# Nanobody design against a Francisellaceae YCII-related domain-containing protein

Target sequence, possibly one domain of the protein: MQIHIIDLHYLVEENEVAKIRPAHRDFLDIGYKEGVFLASGPKIPKTGGIILALGSIETIKKFIKKDPFYLHEIAKYSFKTFDAVKHADVLTNL

Starting nanobody (VHH): QVQLVETGGGLVQPGGSLRLSCTASGFTDDLLYSNWVRQAPGKGLEWLSSIGFIGNKITYADSVKGRFTISRDNAKNTLYLQMNSLQPDDTAVYFCAREVLGLGGVVRLYWGQGTQVTVSS

Folding the sequences together gives this model.
Amino acid sequence: MQIHIIDLHYLVEENEVAKIRPAHRDFLDIGYKEGVFLASGPKIPKTGGIILALGSIETIKKFIKKDPFYLHEIAKYSFKTFDAVKHADVLTNL
Amino acid sequence: QVQLVETGGGLVQPGGSLRLSCTASGFTDDLLYSNWVRQAPGKGLEWLSSIGFIGNKITYADSVKGRFTISRDNAKNTLYLQMNSLQPDDTAVYFCAREVLGLGGVVRLYWGQGTQVTVSS
Repeated sequence: MQIHIIDLHYLVEENEVAKIRPAHRDFLDIGYKEGVFLASGPKIPKTGGIILALGSIETIKKFIKKDPFYLHEIAKYSFKTFDAVKHADVLTNL
Repeated sequence: QVQLVETGGGLVQPGGSLRLSCTASGFTDDLLYSNWVRQAPGKGLEWLSSIGFIGNKITYADSVKGRFTISRDNAKNTLYLQMNSLQPDDTAVYFCAREVLGLGGVVRLYWGQGTQVTVSS
């Protein structure tokens, strides 16, 4: 099972991020409805965020281009993919 | 322009099976959350089943659970409904309704023309 780690690094200060964050969260909800997004949240320290996603990398990159944070250049996106050859049972039927 | 076309309807005897297909053409974005819906004569729309983009999130209405199976083939841009143990009250026009995610997070819902299913002796 391929899991994509989508790393968002903020390019702007928190007050600008906060203006777009509600729209970004609405976009994330679409990803969860589709079963594409597994988890997301702020990094520690809060220099950006992480999204964990399922599906093909080509599909994920297209989907991410619809993110308000991408469209408004709030964050720089980078992608790492791993094959989850071992995983907890909660991921078995996702 | 974009188009969804249902096929596979027809006349079938009670207890029979049919497989409906909904093929998409002209779309530049992937079809995401997808649905089967039916309308029996003189009745409103009844939601039957939904499937998420990667096929891992599937839901069914109680009226069809265990008899109908939704699936998708993303390489062919096609949504399927396998219908088993059909009964006369399954007689309806069957529609697919499929979502596309546009720029700015705008979701658009597209409908096919429908295909007639008639279950009769």

The target site combines helical residues F27, I30, K33, E34, T59, K62, F63 and K66 with loop residues G35, V36, L54, G55, N93 and L94. Numbering is sequential along each chain and follows no antibody scheme.

Every structure here, and every gain, loss or tie, is estimated by computation rather than measured. Each trial changes the binder in the baseline, the best design so far.

## Trial 1: positions 101 and 104

The changes, both in CDR3, are L to D at position 101 and G to R at position 104. L101 rests against target F27, I30, F63 and K66; G104 grazes target K66 and L71. Computed binding goes down. D101 keeps only target K66, and R104 merely brushes target P68. Lost hydrophobic contact is a likely cause, though neither change is isolated.

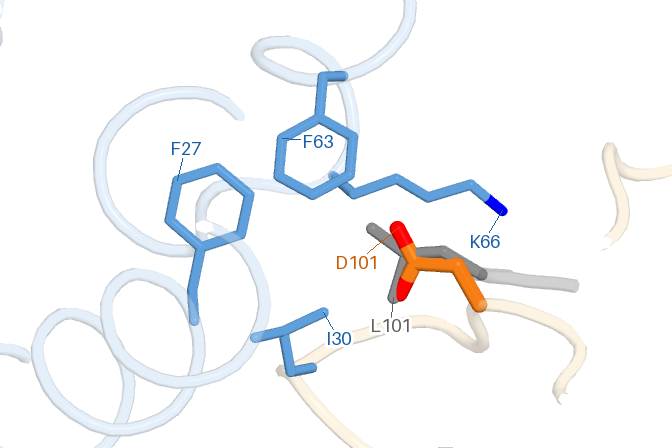
L to D at position 101 beside target F27, I30, F63 and K66, with the old side chain gray, the new orange and target residues blue. Throughout, dashed lines are the polar contacts of just the one model drawn; the text goes by what most predictions agree on, which may be fewer bonds.

## Trial 2: position 101

L to P at position 101 replaces the same leucine, which covers target F27, I30, F63 and K66. This is computed to be strongly unfavorable. No reliable binding geometry emerges; proline may reach too little of the patch or distort the loop.

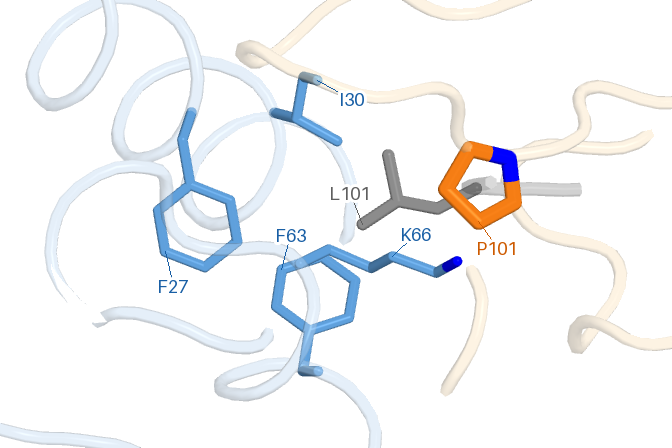
L to P at position 101, with target F27, I30, F63 and K66.

## Trial 3: position 54

I to Q at position 54 alters a CDR2 residue lying against target G35, V36 and L54. The modelled interaction gets weaker. The binder's placement is uncertain, but a polar amide plausibly suits this nonpolar surface less well.

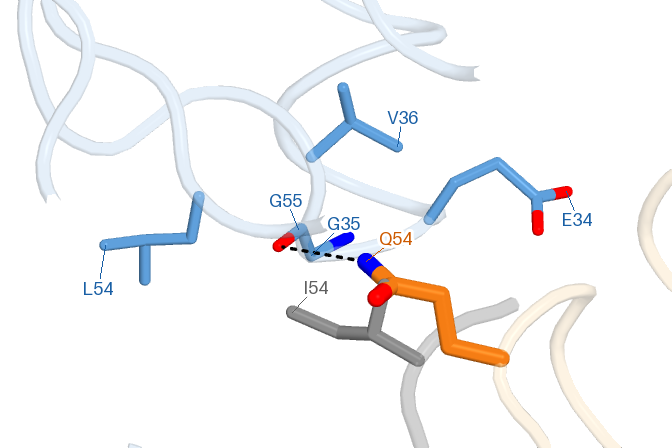
I to Q at position 54, near target G35, V36 and L54.

## Trial 4: positions 30 and 52

D to G at position 30 accompanies G to F at position 52. The old residues skim target K62 and E34, respectively. Computed binding goes down sharply. The complex cannot be modelled with confidence, so crowding by the ring and a looser CDR1 are only possibilities.

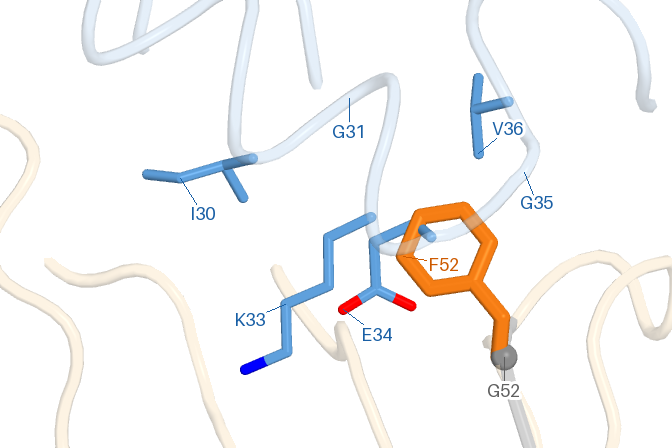
G to F at position 52, laid onto the baseline's pose near target K33, E34 and G35.

## Trial 5: position 33

The change is Y to E at position 33. Y33 leans on target K33, and its backbone hydrogen-bonds to target E34. The change is expected to help and enters the baseline. E33 keeps the backbone bond and forms a salt bridge with target K33, suggesting a benefit from pairing charges.

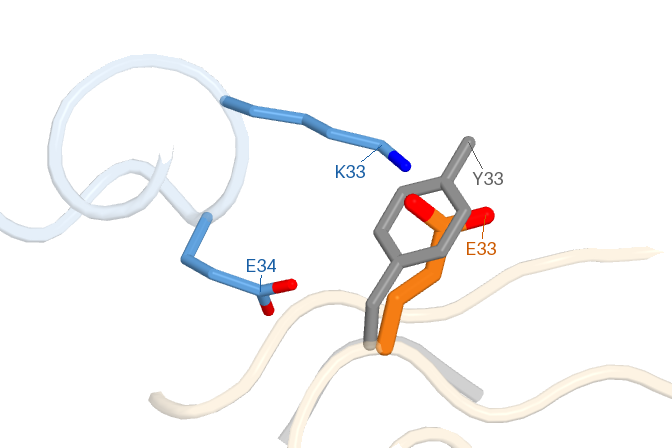
Y to E at position 33, with target K33 and E34.

## Trial 6: positions 52 and 53

G to N at position 52 comes with F to L at position 53. G52 hardly meets target E34; F53 bonds to it through its backbone and contacts target E34, V36, T59 and F63. The modelled interaction gets stronger, and both changes carry forward.

N52 hydrogen-bonds to the backbone of target K33, while L53 keeps all its partners except T59. Binder I54 gains a backbone bond with target E34, though binder N56 leaves target G35. CDR2 may fit better overall, but neither change can take sole credit.

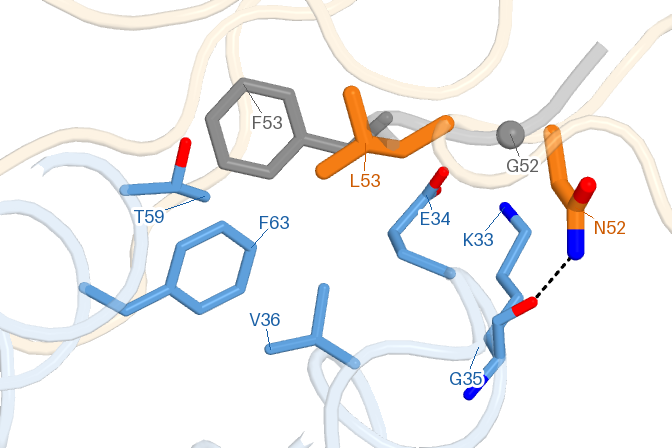
G to N at position 52 and F to L at position 53, with target K33, E34, V36 and F63.

## Trial 7: position 54

I to F at position 54 enlarges a residue that touches target G35 and L54 and shares a backbone bond with target E34. Computed binding holds about level, so I54 stays. F54 adds target G55 while binder L53 loses target F63, perhaps an even trade.

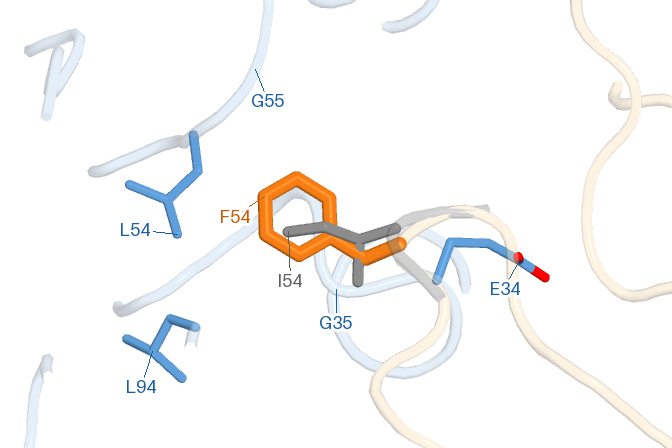
I to F at position 54, with target E34, G35, L54 and G55.

## Trial 8: positions 29 and 33

D to F at position 29 and E to Y at position 33 replace acids that pair with target K66 and K33, respectively. Together they are expected to hurt. F29 makes a backbone hydrogen bond to target K62, and Y33 lies against target K33 and E34. Losing both salt bridges probably matters, even though binder D30 switches from target K62 to K66.

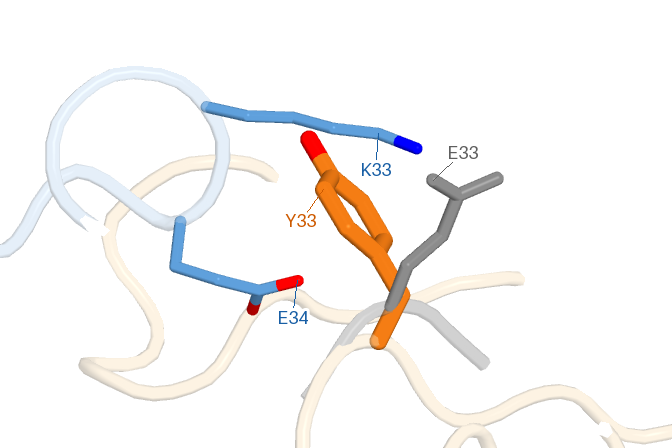
E to Y at position 33, with target K33 and E34.

## Trial 9: positions 32 and 107

The changes are L to Y at position 32 and V to A at position 107. L32 contacts target E34 and F63; V107 contacts target I30. The computed effect is roughly neutral, and neither is kept. Y32 retains both partners and A107 has no lasting contact, suggesting that the valine is dispensable here.

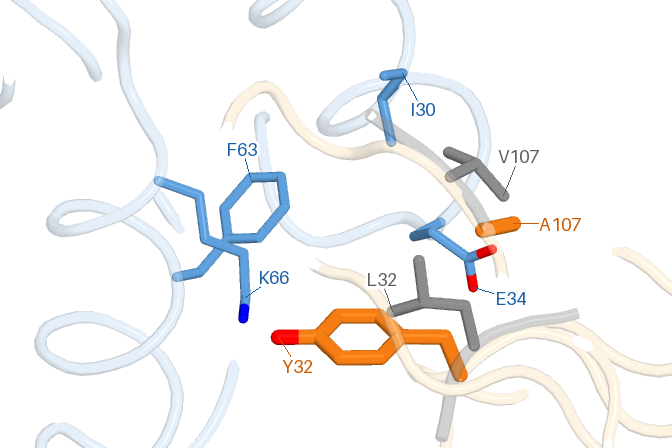
L to Y at position 32 and V to A at position 107, with target I30, E34 and F63.

## Trial 10: positions 30 and 101

D to P at position 30 joins L to F at position 101. D30 hydrogen-bonds to target T59 and pairs with target K62; L101 covers target F27, I30, F63 and K66. Computed binding goes up, making this the baseline.

P30 settles against target K62 and F63. F101 keeps the leucine's partners, and the backbones of binder F101 and G102 bond to target K66, replacing a bond from binder G104. Proline may stiffen CDR1 while the aromatic ring fills the hydrophobic patch, but their contributions are not separated.

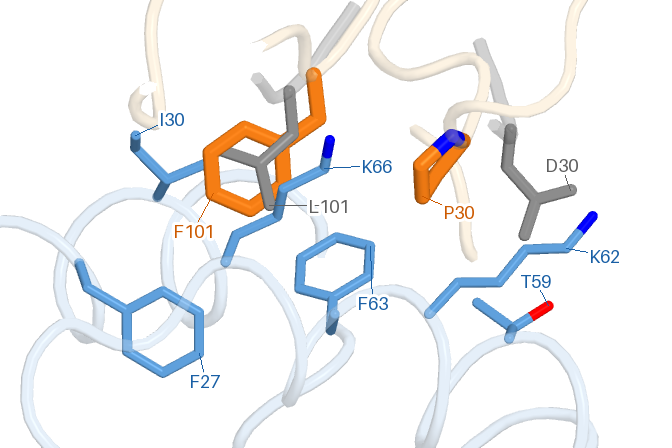
D to P at position 30 and L to F at position 101, with target F27, I30, K62, F63 and K66.

## Trial 11: positions 33 and 101

This trial combines E to R at position 33 with F to L at position 101. E33 now holds only its backbone bond to target E34, while F101 spans the patch around target F27. The pair is computed to be unfavorable. R33 keeps its bond, but L101 loses target F27 and the backbone bond to target K66. Binder E99 also loses its salt bridge to target K33. Reduced packing and added positive charge may both contribute.

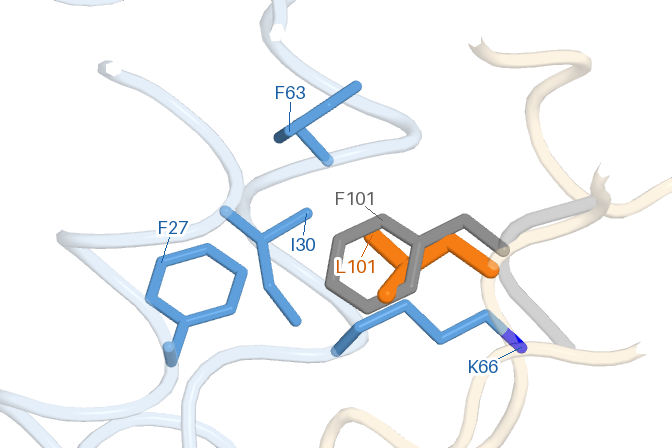
F to L at position 101, with target F27, I30, F63 and K66.

## Trial 12: positions 56 and 101

N to V at position 56 accompanies F to E at position 101. N56 touches target L94; F101 touches target F27, I30, F63 and K66. The modelled interaction gets much weaker. V56 keeps its contact, whereas E101 loses target F27 and I30, making the glutamate the likelier cause.

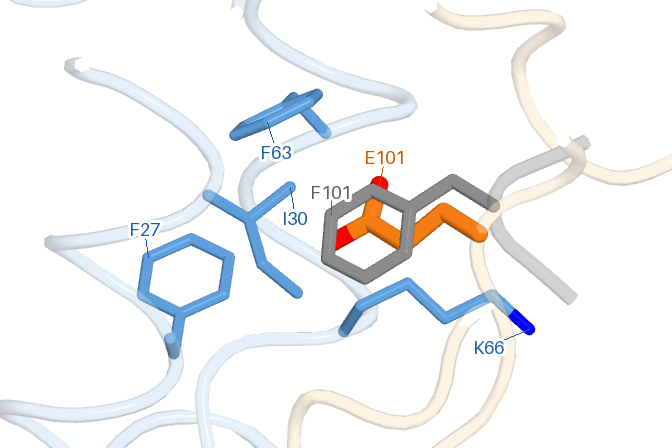
F to E at position 101, with target F27, I30, F63 and K66.

## Trial 13: position 32

L to F at position 32 enlarges a side chain beside target E34 and F63. This is expected to hurt substantially. F32 additionally reaches target I30, but binder P30 and L53 lose target F63, and binder E99 loses its bridge to target K33. The ring may displace its neighbors, yet tyrosine is tolerated in trial 9, on an earlier baseline and alongside A107, so size alone does not explain this.

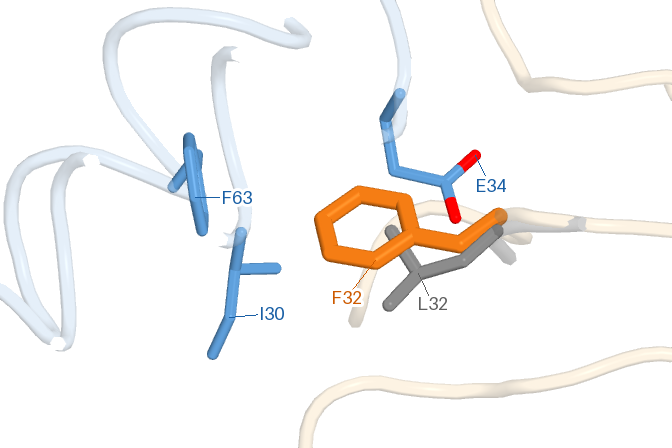
L to F at position 32, with target I30, E34 and F63.

## Trial 14: positions 30 and 52

The changes are P to D at position 30 and N to S at position 52. P30 contacts target K62 and F63; N52 now bonds to the backbone of target E34. Computed binding goes down. S52 preserves that bond, while D30 trades target F63 for a salt bridge with target K62. Binder I54 and G102 lose backbone bonds to the target, which the new bridge apparently cannot offset.

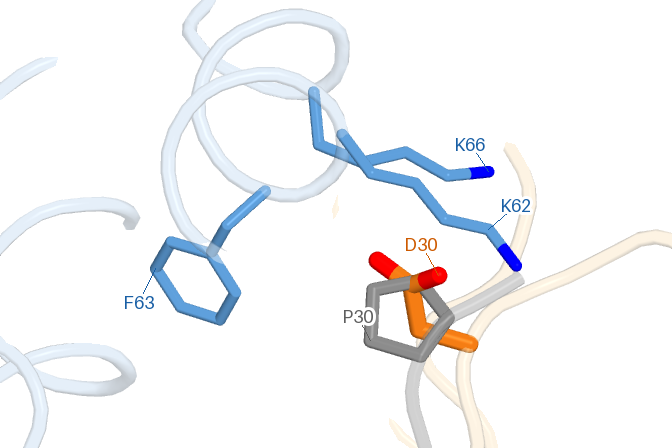
P to D at position 30, with target K62, F63 and K66.

## Trial 15: positions 32 and 53

L to I at position 32 comes with L to F at position 53. Both leucines touch target E34 and F63, and L53 also meets target V36 and T59. The combination is computed to be unfavorable. I32 keeps its partners, but F53 loses target F63, and the bridge from binder E99 to target K33 disappears. Side-chain shape seems to matter here, beyond hydrophobicity.

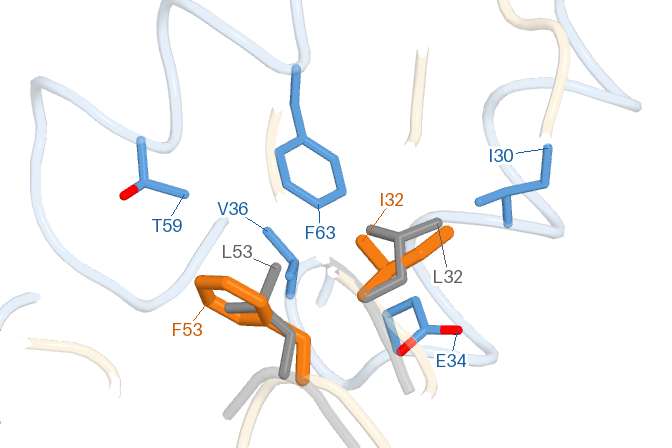
L to I at position 32 and L to F at position 53, with target E34, V36, T59 and F63.

## Trial 16: position 101

F to E at position 101, alone, replaces the ring lying on target F27, I30, F63 and K66. Computed binding goes down steeply. E101 retains only target F63 and K66, and the backbone bonds from binder positions 101 and 102 vanish. This change suffices for a loss like that in trial 12, probably because a carboxylate is costly to bury against nonpolar residues.

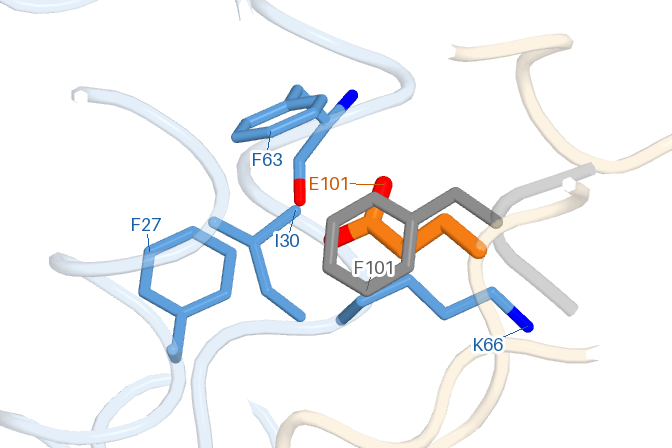
F to E at position 101, beside target F27, I30, F63 and K66.

## Trial 17: positions 33 and 52

E to Y at position 33 and N to S at position 52 replace residues that hydrogen-bond to target E34. The modelled interaction is essentially unchanged, and the baseline stands. Both bonds persist, and Y33 adds packing and a hydrogen bond to target K33. These gains may balance losses elsewhere, including binder E99's salt bridge, so glutamate's earlier advantage appears to depend on context.

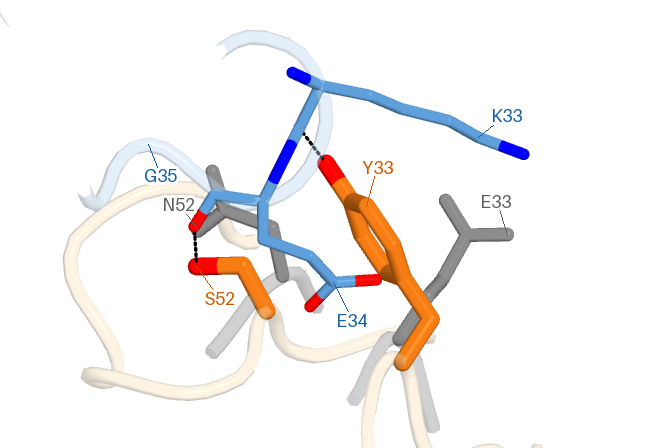
E to Y at position 33 and N to S at position 52, with target K33, E34 and G35.

## The resulting design

The best design comes from trial 10 and is predicted to bind far better than the start. It carries the new residues P30, E33, N52, L53 and F101.

Final sequence: QVQLVETGGGLVQPGGSLRLSCTASGFTDPLLESNWVRQAPGKGLEWLSSINLIGNKITYADSVKGRFTISRDNAKNTLYLQMNSLQPDDTAVYFCAREVFGLGGVVRLYWGQGTQVTVSS

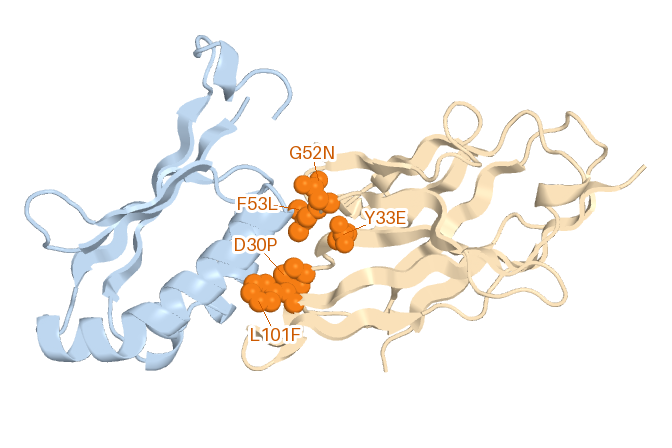
The final complex, with the target pale blue, the binder pale orange and side chains that differ from the start as orange spheres.

## What the predictions favor

The clearest preference is for a large hydrophobic side chain at binder position 101, covering target F27, I30 and F63. Binder P30, L32 and L53 supply compact nonpolar packing around target F63, and position 54 accepts isoleucine or phenylalanine.

Polar contacts surround this core. Target E34 takes backbone hydrogen bonds from binder positions 33, 53 and 54, plus a bond from a small polar residue at 52. Binder D29 and E99 pair with target K66 and K33, while position 33 suits glutamate or, alongside S52, tyrosine.

The predictions argue against acids or proline at binder position 101, glutamine at 54 and phenylalanine at 32. Phenylalanine at 29, 52 or 53 and arginine at 33 also look unfavorable, though that evidence comes only from paired changes.